Biochemist: The target is an acyltransferase from Megamonas, possibly just one domain of it: MYFIKIFIRDFIKELLTNKIINKIPCYFIRKLFYKNVLKINIKKSASIHTGCYIYPSLSRGGDIGENSIINRYCTLDYRGGLNIGKNVNISPEVAIYTAGHMINSPTFESYGKSVTIDDYVWIGSRAMVMPGCKIGKGAVILPGAVVTSDVEEFTVVGGIPAKKIGNRIKNLNYNLNWNPMFV

The starting design is a 68-residue minibinder: DEEVEKILSELFDDKEKRELALELIKGESEEAKNQFLFTMKVYKSFGFDLSDEFIENAYEVMQDYFNN

Predicted complex (target, then binder):
Amino acid sequence: MYFIKIFIRDFIKELLTNKIINKIPCYFIRKLFYKNVLKINIKKSASIHTGCYIYPSLSRGGDIGENSIINRYCTLDYRGGLNIGKNVNISPEVAIYTAGHMINSPTFESYGKSVTIDDYVWIGSRAMVMPGCKIGKGAVILPGAVVTSDVEEFTVVGGIPAKKIGNRIKNLNYNLNWNPMFV
Amino acid sequence: DEEVEKILSELFDDKEKRELALELIKGESEEAKNQFLFTMKVYKSFGFDLSDEFIENAYEVMQDYFNN
């Protein structure tokens, strides 16, 4: 029984999700798979575009809040937990990791640490978010940044490693609300 | 209509599932019905079990798209 469950998980991860489902143009079909098979709680009008690579966790889902947009070719790692708020805009080719290995482990021990991306966060193209980071409400991650620590709400960060370079206005109330069938 | 009921009879042996699906979509546009039925066919062709929860979730996904 345990060995069979490992096979099913690996099959879903390696074949269905990332080699077949993520290439299907109709979001209606992809969204249903992500909700029912991967147990990702995708809220109203939220979208995961084509080409995203998903590291699934069948025992651990996560939220994607209302109206949030995850653009094409992102990496979404649920192995350590991932929660995404509402009206979050994640630009193309962003990678979010929630698992890694301990630097000082003589046996290369792995770990999981959750990532939280709060409401109204904007993550620029090709940015990377490392395990365990909490990205505060309204923060902006500039393109190409590597986020290695928590990001304060309503700040702009950039660079490698990402550092604060500015502030954002606090009265954000937009609705991204872009949910086309073919993305 | 007759085509919708025919497709549902091919998807579900269980009368209760056919009635659930029909009741959910009966007030929807022809395009919405077609997308719902197409999605059911795709997943059945992959060998997925179309549970009541799955049917209801597919309707919710359809509604979110067509009611925006």

What does the site look like?

Structural biologist: It is mostly helical. The target presents hydrophobic side chains, including Phe28, Ile29, Leu32 and Phe33, alongside Lys31, Lys35 and Lys39, while loops contribute Lys44 and Met181. All the structures and binding changes here come from a model's predictions for each mutant, and none is measured.

Biochemist: Call the best design so far the parent sequence. The starting one has no reliable placement on the target, so its loop residue Phe48 has no assignable partners. Suppose someone swaps in F48S. Is that an upgrade?

Structural biologist: No, the prediction is more of a wash, and the parent sequence stays. The placement remains uncertain, so this says little about the position.

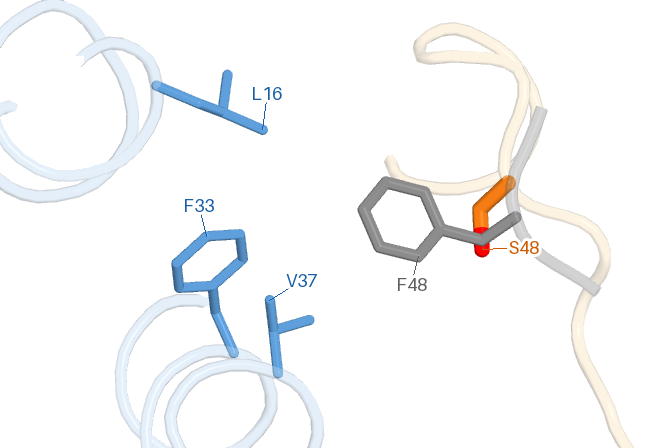
Binder substitution F48S, with the old side chain gray, the new one orange, and target Leu16, Phe33 and Val37 blue. Throughout, dashed lines are the polar contacts of just the one model drawn; the text counts only contacts that most of the models share.

Biochemist: Gln35, in the binder's third helix, also has no definite contacts. Does binding get worse or better with Q35M?

Structural biologist: Better, the model suggests, and Q35M is kept. The binder now settles into place, with Met35 against target Phe28 and Met181. A flexible nonpolar chain plausibly suits that greasy patch better than an amide, at least in this background.

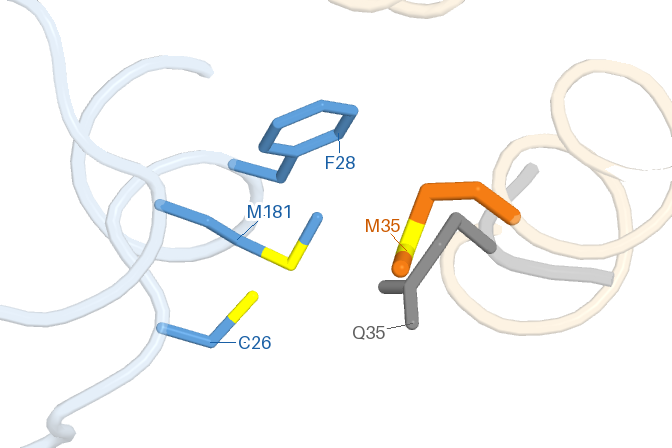
Q35M with target Cys26, Phe28 and Met181.

Biochemist: Binder Phe38 grazes target Ile29, and binder Phe48 rests on target Phe33. Could F38M with F48W weaken the interaction?

Structural biologist: Unlikely; it is predicted to stay similar, and neither is kept. Met38 meets target Ile29, and Trp48 spreads over target Leu16, Phe33 and Val37, but the broader contact brings no evident benefit.

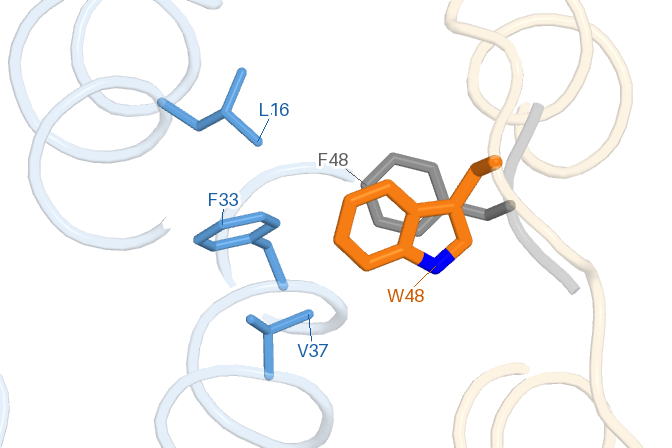
F48W with target Leu16, Phe33 and Val37.

Biochemist: Binder Met40 has no consistent partner, while Met62, in the fourth helix, lies against target Phe28. True or false: with M40F and M62R, the mutant binds less well than the parent sequence.

Structural biologist: True, as modelled, so both are dropped. The binder loses its reliable placement. A charge beside target Phe28 is a likely cause, though M40F may contribute.

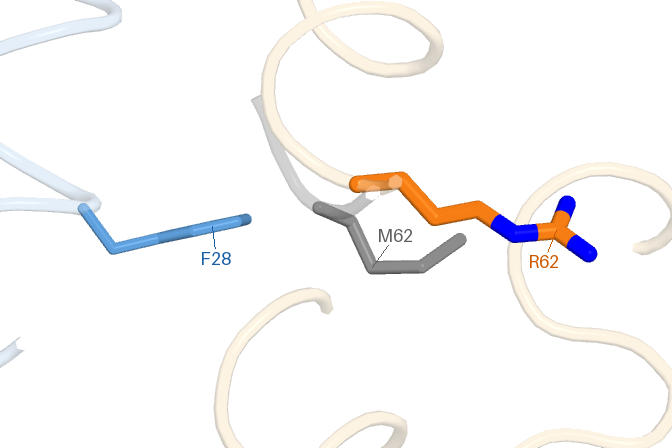
M62R with target Phe28.

Biochemist: Binder Tyr43 touches target Ile29 and Leu32 and hydrogen-bonds to the backbone of Ile29 and Phe33. Binder Asp64 forms a salt bridge with target Lys31, touches Lys44 and bonds to the Ser45 backbone. Is complex formation favoured or disfavoured by Y43L with D64N?

Structural biologist: Strongly disfavoured in the prediction, with no dependable arrangement left. Leucine lacks the ring and its hydrogen-bonding group, and asparagine lacks the charge. Either loss could be responsible.

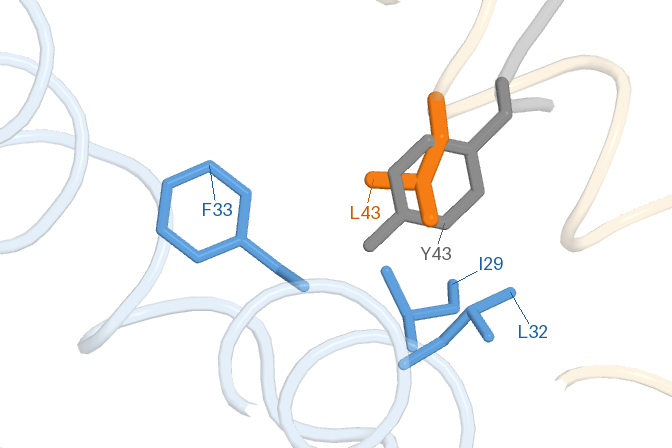
Y43L with target Ile29, Leu32 and Phe33.

Biochemist: Binder Thr39 only brushes target Phe28 and Leu32, and binder Val61 sits against target Phe28, Lys31 and Lys35. Describe the change in predicted affinity from T39S with V61I.

Structural biologist: Predicted affinity rises, and both enter the parent sequence. Ser39 settles against target Phe28, Ile61 additionally reaches target Leu32, and binder Phe38 closes on target Ile29. The longer isoleucine may fill a gap while serine allows a closer approach, but their effects can't be separated.

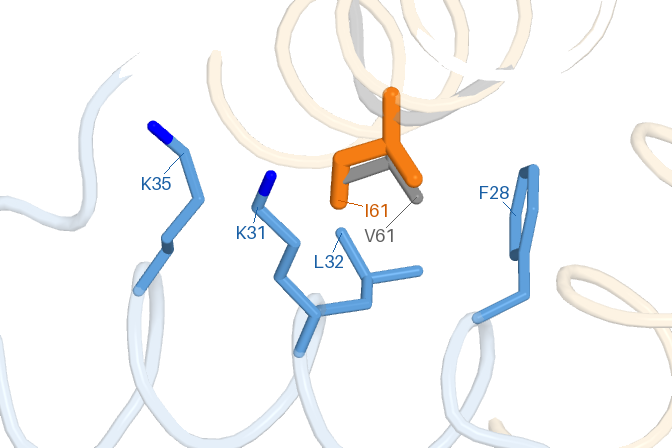
V61I with target Phe28, Lys31, Leu32 and Lys35.

Biochemist: Binder Met35 contacts target Phe28 and Met181, and binder Val42 contacts target Ile29. Would swapping in M35F and V42I be an upgrade?

Structural biologist: No, a predicted downgrade. Phe35 trades target Phe28 for Cys26, and binder positions 38 and 42 both lose target Ile29, although binder Tyr65 picks up Phe28. The bulkier pair may fit this face of the helix poorly.

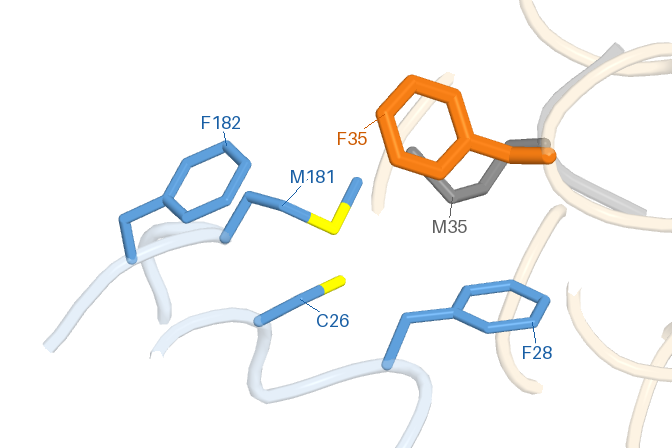
M35F with target Cys26, Phe28, Met181 and Phe182.

Biochemist: Binder Tyr43 now lies against target Ile29, Leu32 and Phe33, with its hydrogen bonds to the target backbone intact. Can you tell me whether binding gets worse or better with Y43P?

Structural biologist: Far worse, by the prediction, and the binder can't be placed with confidence. Proline removes the ring and hydroxyl and, lacking a backbone NH, probably disrupts the third helix too.

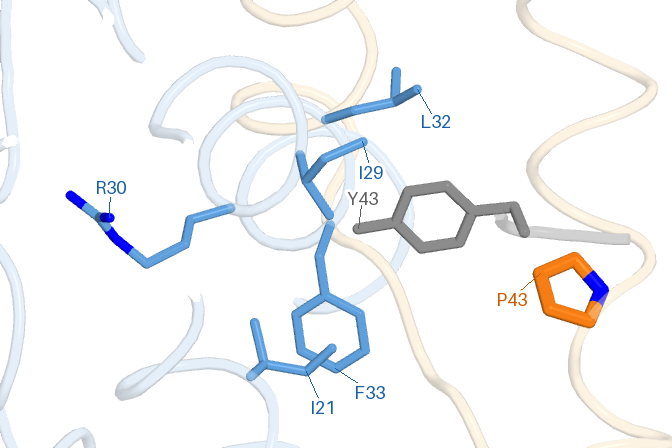
Y43P laid onto the parent sequence's pose, with target Ile29, Leu32 and Phe33.

Biochemist: Binder Ile61 nestles among target Phe28, Lys31, Leu32 and Lys35. Could I61S weaken the interaction?

Structural biologist: Yes, it is expected to. Ser61 retains only target Phe28. A small polar side chain presumably can't cover the leucine and the lysines' hydrocarbon stems.

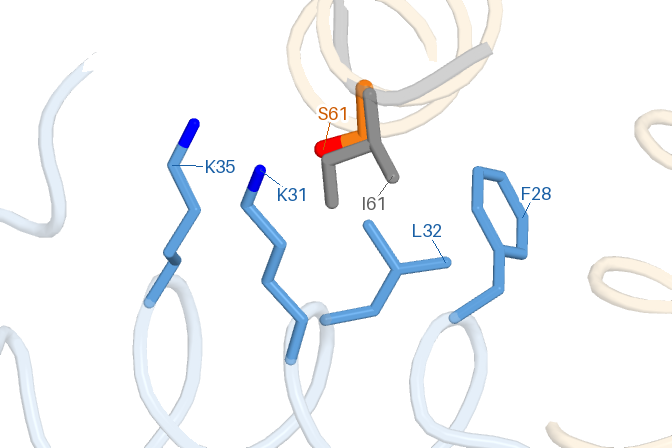
I61S with target Phe28, Lys31, Leu32 and Lys35.

Biochemist: Binder Phe36 skims target Phe28, and binder Val42 still meets target Ile29. True or false: with F36L and V42A, binding falls short of the parent sequence's.

Structural biologist: True, computed binding is weaker. Leu36 stays just as peripheral, while Ala42 and binder Tyr43 both lose their packing against target Ile29. That points to alanine being too short, though V42A isn't tested alone.

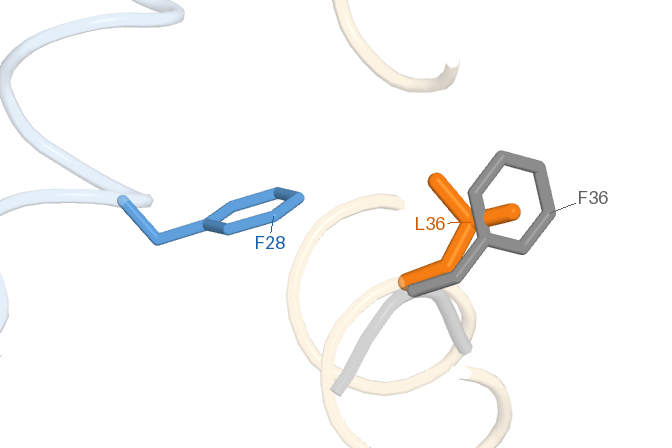
F36L with target Phe28.

Biochemist: Binder Phe38 also leans on target Ile29. Does F38L favour or disfavour complex formation?

Structural biologist: It favours it in the model, and F38L joins the parent sequence. Leu38 makes no persistent contact with the target, so the contacts don't explain the gain.

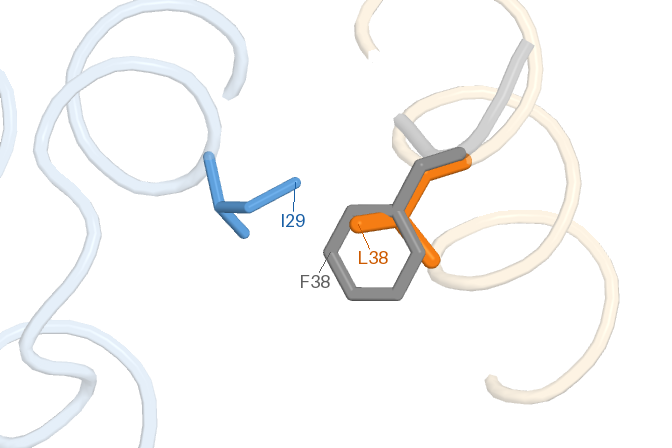
F38L with target Ile29.

Biochemist: Binder Tyr43 still covers target Ile29, Leu32 and Phe33, now hydrogen-bonding only to the Ile29 backbone. How does predicted affinity change with Y43H?

Structural biologist: It holds steady, so tyrosine stays. His43 covers the same residues and bonds to the target's Phe33 backbone instead, while binder Phe46 gains target Leu16. Either hydrogen-bonding ring seems able to do the job.

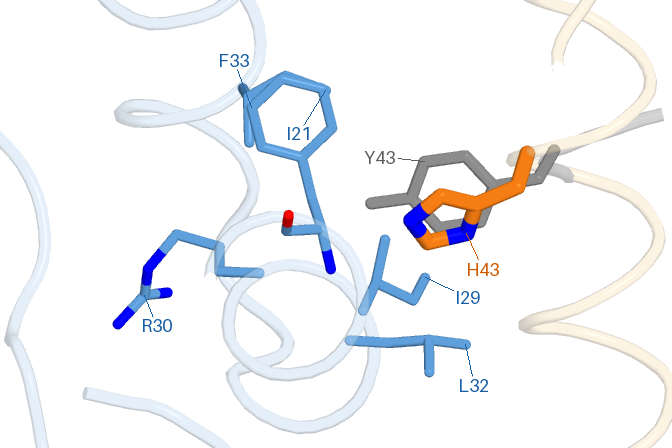
Y43H with target Ile29, Leu32 and Phe33.

Biochemist: Glu19, in the binder's second helix, has no stable target contact. Binder Met35 touches target Cys26, Phe28 and Met181. Binder Phe54 touches target Leu32 and Asn36, its backbone bonding to the latter. Suppose E19D, M35Q and F54V go in together. An upgrade?

Structural biologist: No, about even in the prediction, and none is adopted. Gln35 keeps target Phe28 and Met181, and Val54 keeps the packing without the hydrogen bond. Binder Tyr43 shifts from target Ile29 to Asn36 and Val37, binder Phe46 gains target Leu16, and binder Glu53 loses its salt bridge. Methionine at 35 thus seems dispensable here, perhaps because the interface readjusts.

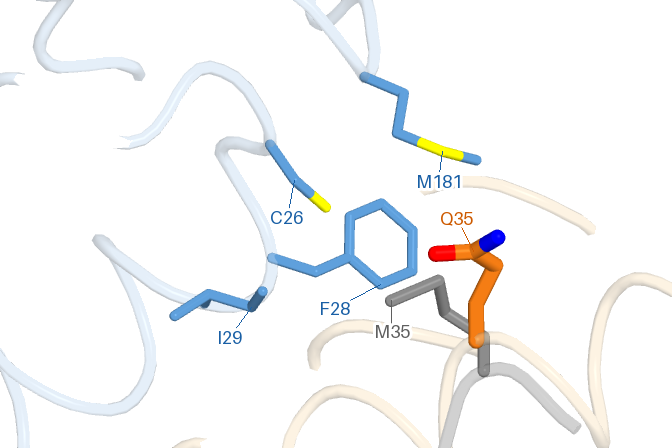
M35Q with target Cys26, Phe28, Ile29 and Met181.

Biochemist: In the parent sequence, that salt bridge joins Glu53 to target Lys39. Is binding worse or better with E53A?

Structural biologist: Worse, according to the model. Ala53 merely grazes target Asn36. The missing charge pair is the likely reason, although the previous mutant loses that bridge at no net cost, possibly because it keeps the charge and gains other contacts.

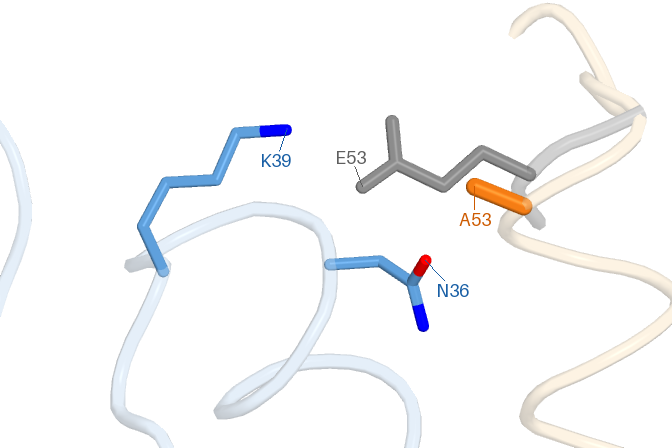
E53A with target Asn36 and Lys39.

Biochemist: Binder Tyr43 holds its patch around target Ile29, and binder Met62 touches target Phe28. Binder Tyr65 lies along target Asn179, Pro180 and Met181, hydrogen-bonding to Asn179 and the Pro180 backbone. Could Y43H, M62L and Y65M together weaken the interaction?

Structural biologist: Unlikely; they are predicted to strengthen it, and all are carried forward. His43 again bonds to the target's Phe33 backbone, Leu62 keeps target Phe28, and Met65 lies against target Tyr27, Phe28 and Met181. Binder Phe46 gains target Leu16 and Ile20, and binder Asp64 bonds to target Asn179. Since Y43H alone is neutral, closer nonpolar packing around Phe28 is a plausible reason, but no single substitution can take the credit.

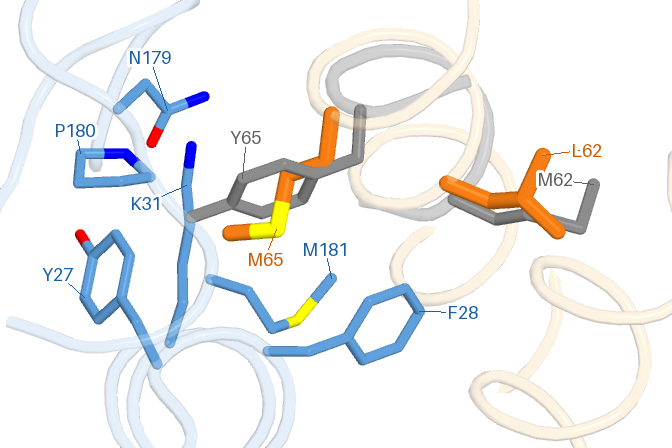
Y65M and M62L with target Tyr27, Phe28, Asn179, Pro180 and Met181.

Biochemist: Binder Glu53 pairs with target Lys39, and binder Ile61 contacts target Phe28, Lys31, Leu32 and Lys35. Binder Asp64 pairs with target Lys31, touches Lys44 and hydrogen-bonds to Ser45 and Asn179. True or false: with E53N, I61V and D64E, the mutant no longer binds as well.

Structural biologist: True, predicted binding is far weaker. Asn53 loses the salt bridge, while Val61 keeps the same neighbours. Glu64 retains target Lys31 and Lys44 but loses the hydrogen bonds, perhaps because it is too long. These polar losses may add up, though the smaller valine could also contribute.

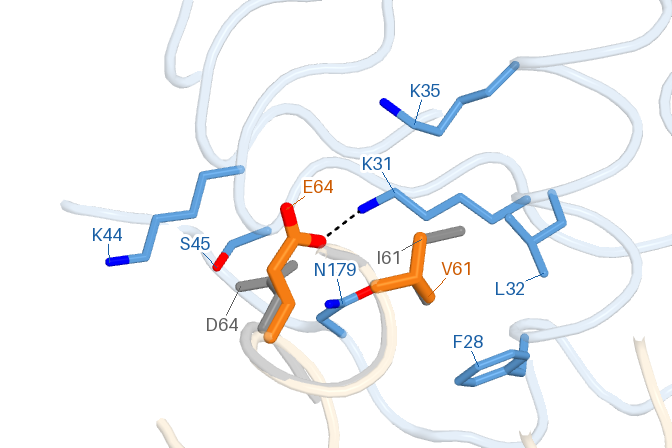
D64E and I61V with target Phe28, Lys31, Leu32, Lys44, Ser45 and Asn179.

Biochemist: Which design comes out best overall?

Structural biologist: The one carrying Q35M, F38L, T39S, Y43H, V61I, M62L and Y65M: DEEVEKILSELFDDKEKRELALELIKGESEEAKNMFLLSMKVHKSFGFDLSDEFIENAYEILQDMFNN

Its predicted binding is far better than the starting design's, and its interface is modelled with confidence.

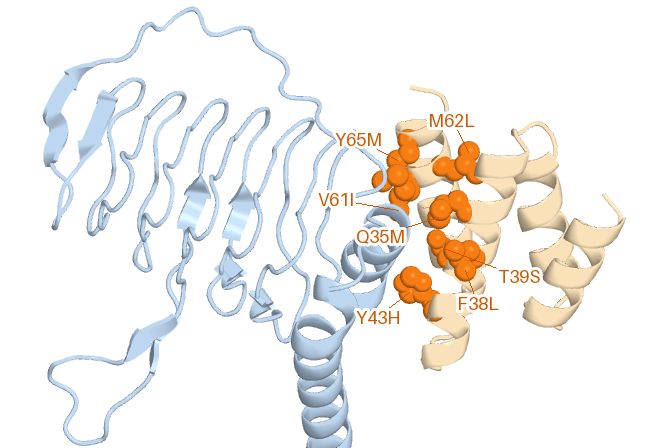
The final complex, with the target pale blue, the binder pale orange and side chains that differ from the start as orange spheres.

Biochemist: So what does this target want from a binder?

Structural biologist: The predictions favour a nonpolar face on the binder's third and fourth helices, edged with acids. Binder Met35, Ile61, Leu62, Met65 and Phe66, with the small Ser39, surround target Phe28, and position 61 needs enough hydrophobic bulk to reach beyond it. Valine at 42 suits target Ile29, and position 43 favours a ring that can hydrogen-bond to the target backbone, either tyrosine or histidine. Binder Phe46 and Phe48 extend this face to target Leu16.

Along the edge, binder Glu53, Glu60 and Asp64 pair with target Lys39, Lys35 and Lys31, respectively. The predictions argue directly against proline at 43, serine at 61 and alanine at 53, and they prefer leucine to phenylalanine at 38. Less certainly, because the evidence comes from combined substitutions, they disfavour resizing Val42, putting phenylalanine at 35, leucine at 43 or arginine at 62, and replacing Asp64, even with glutamate.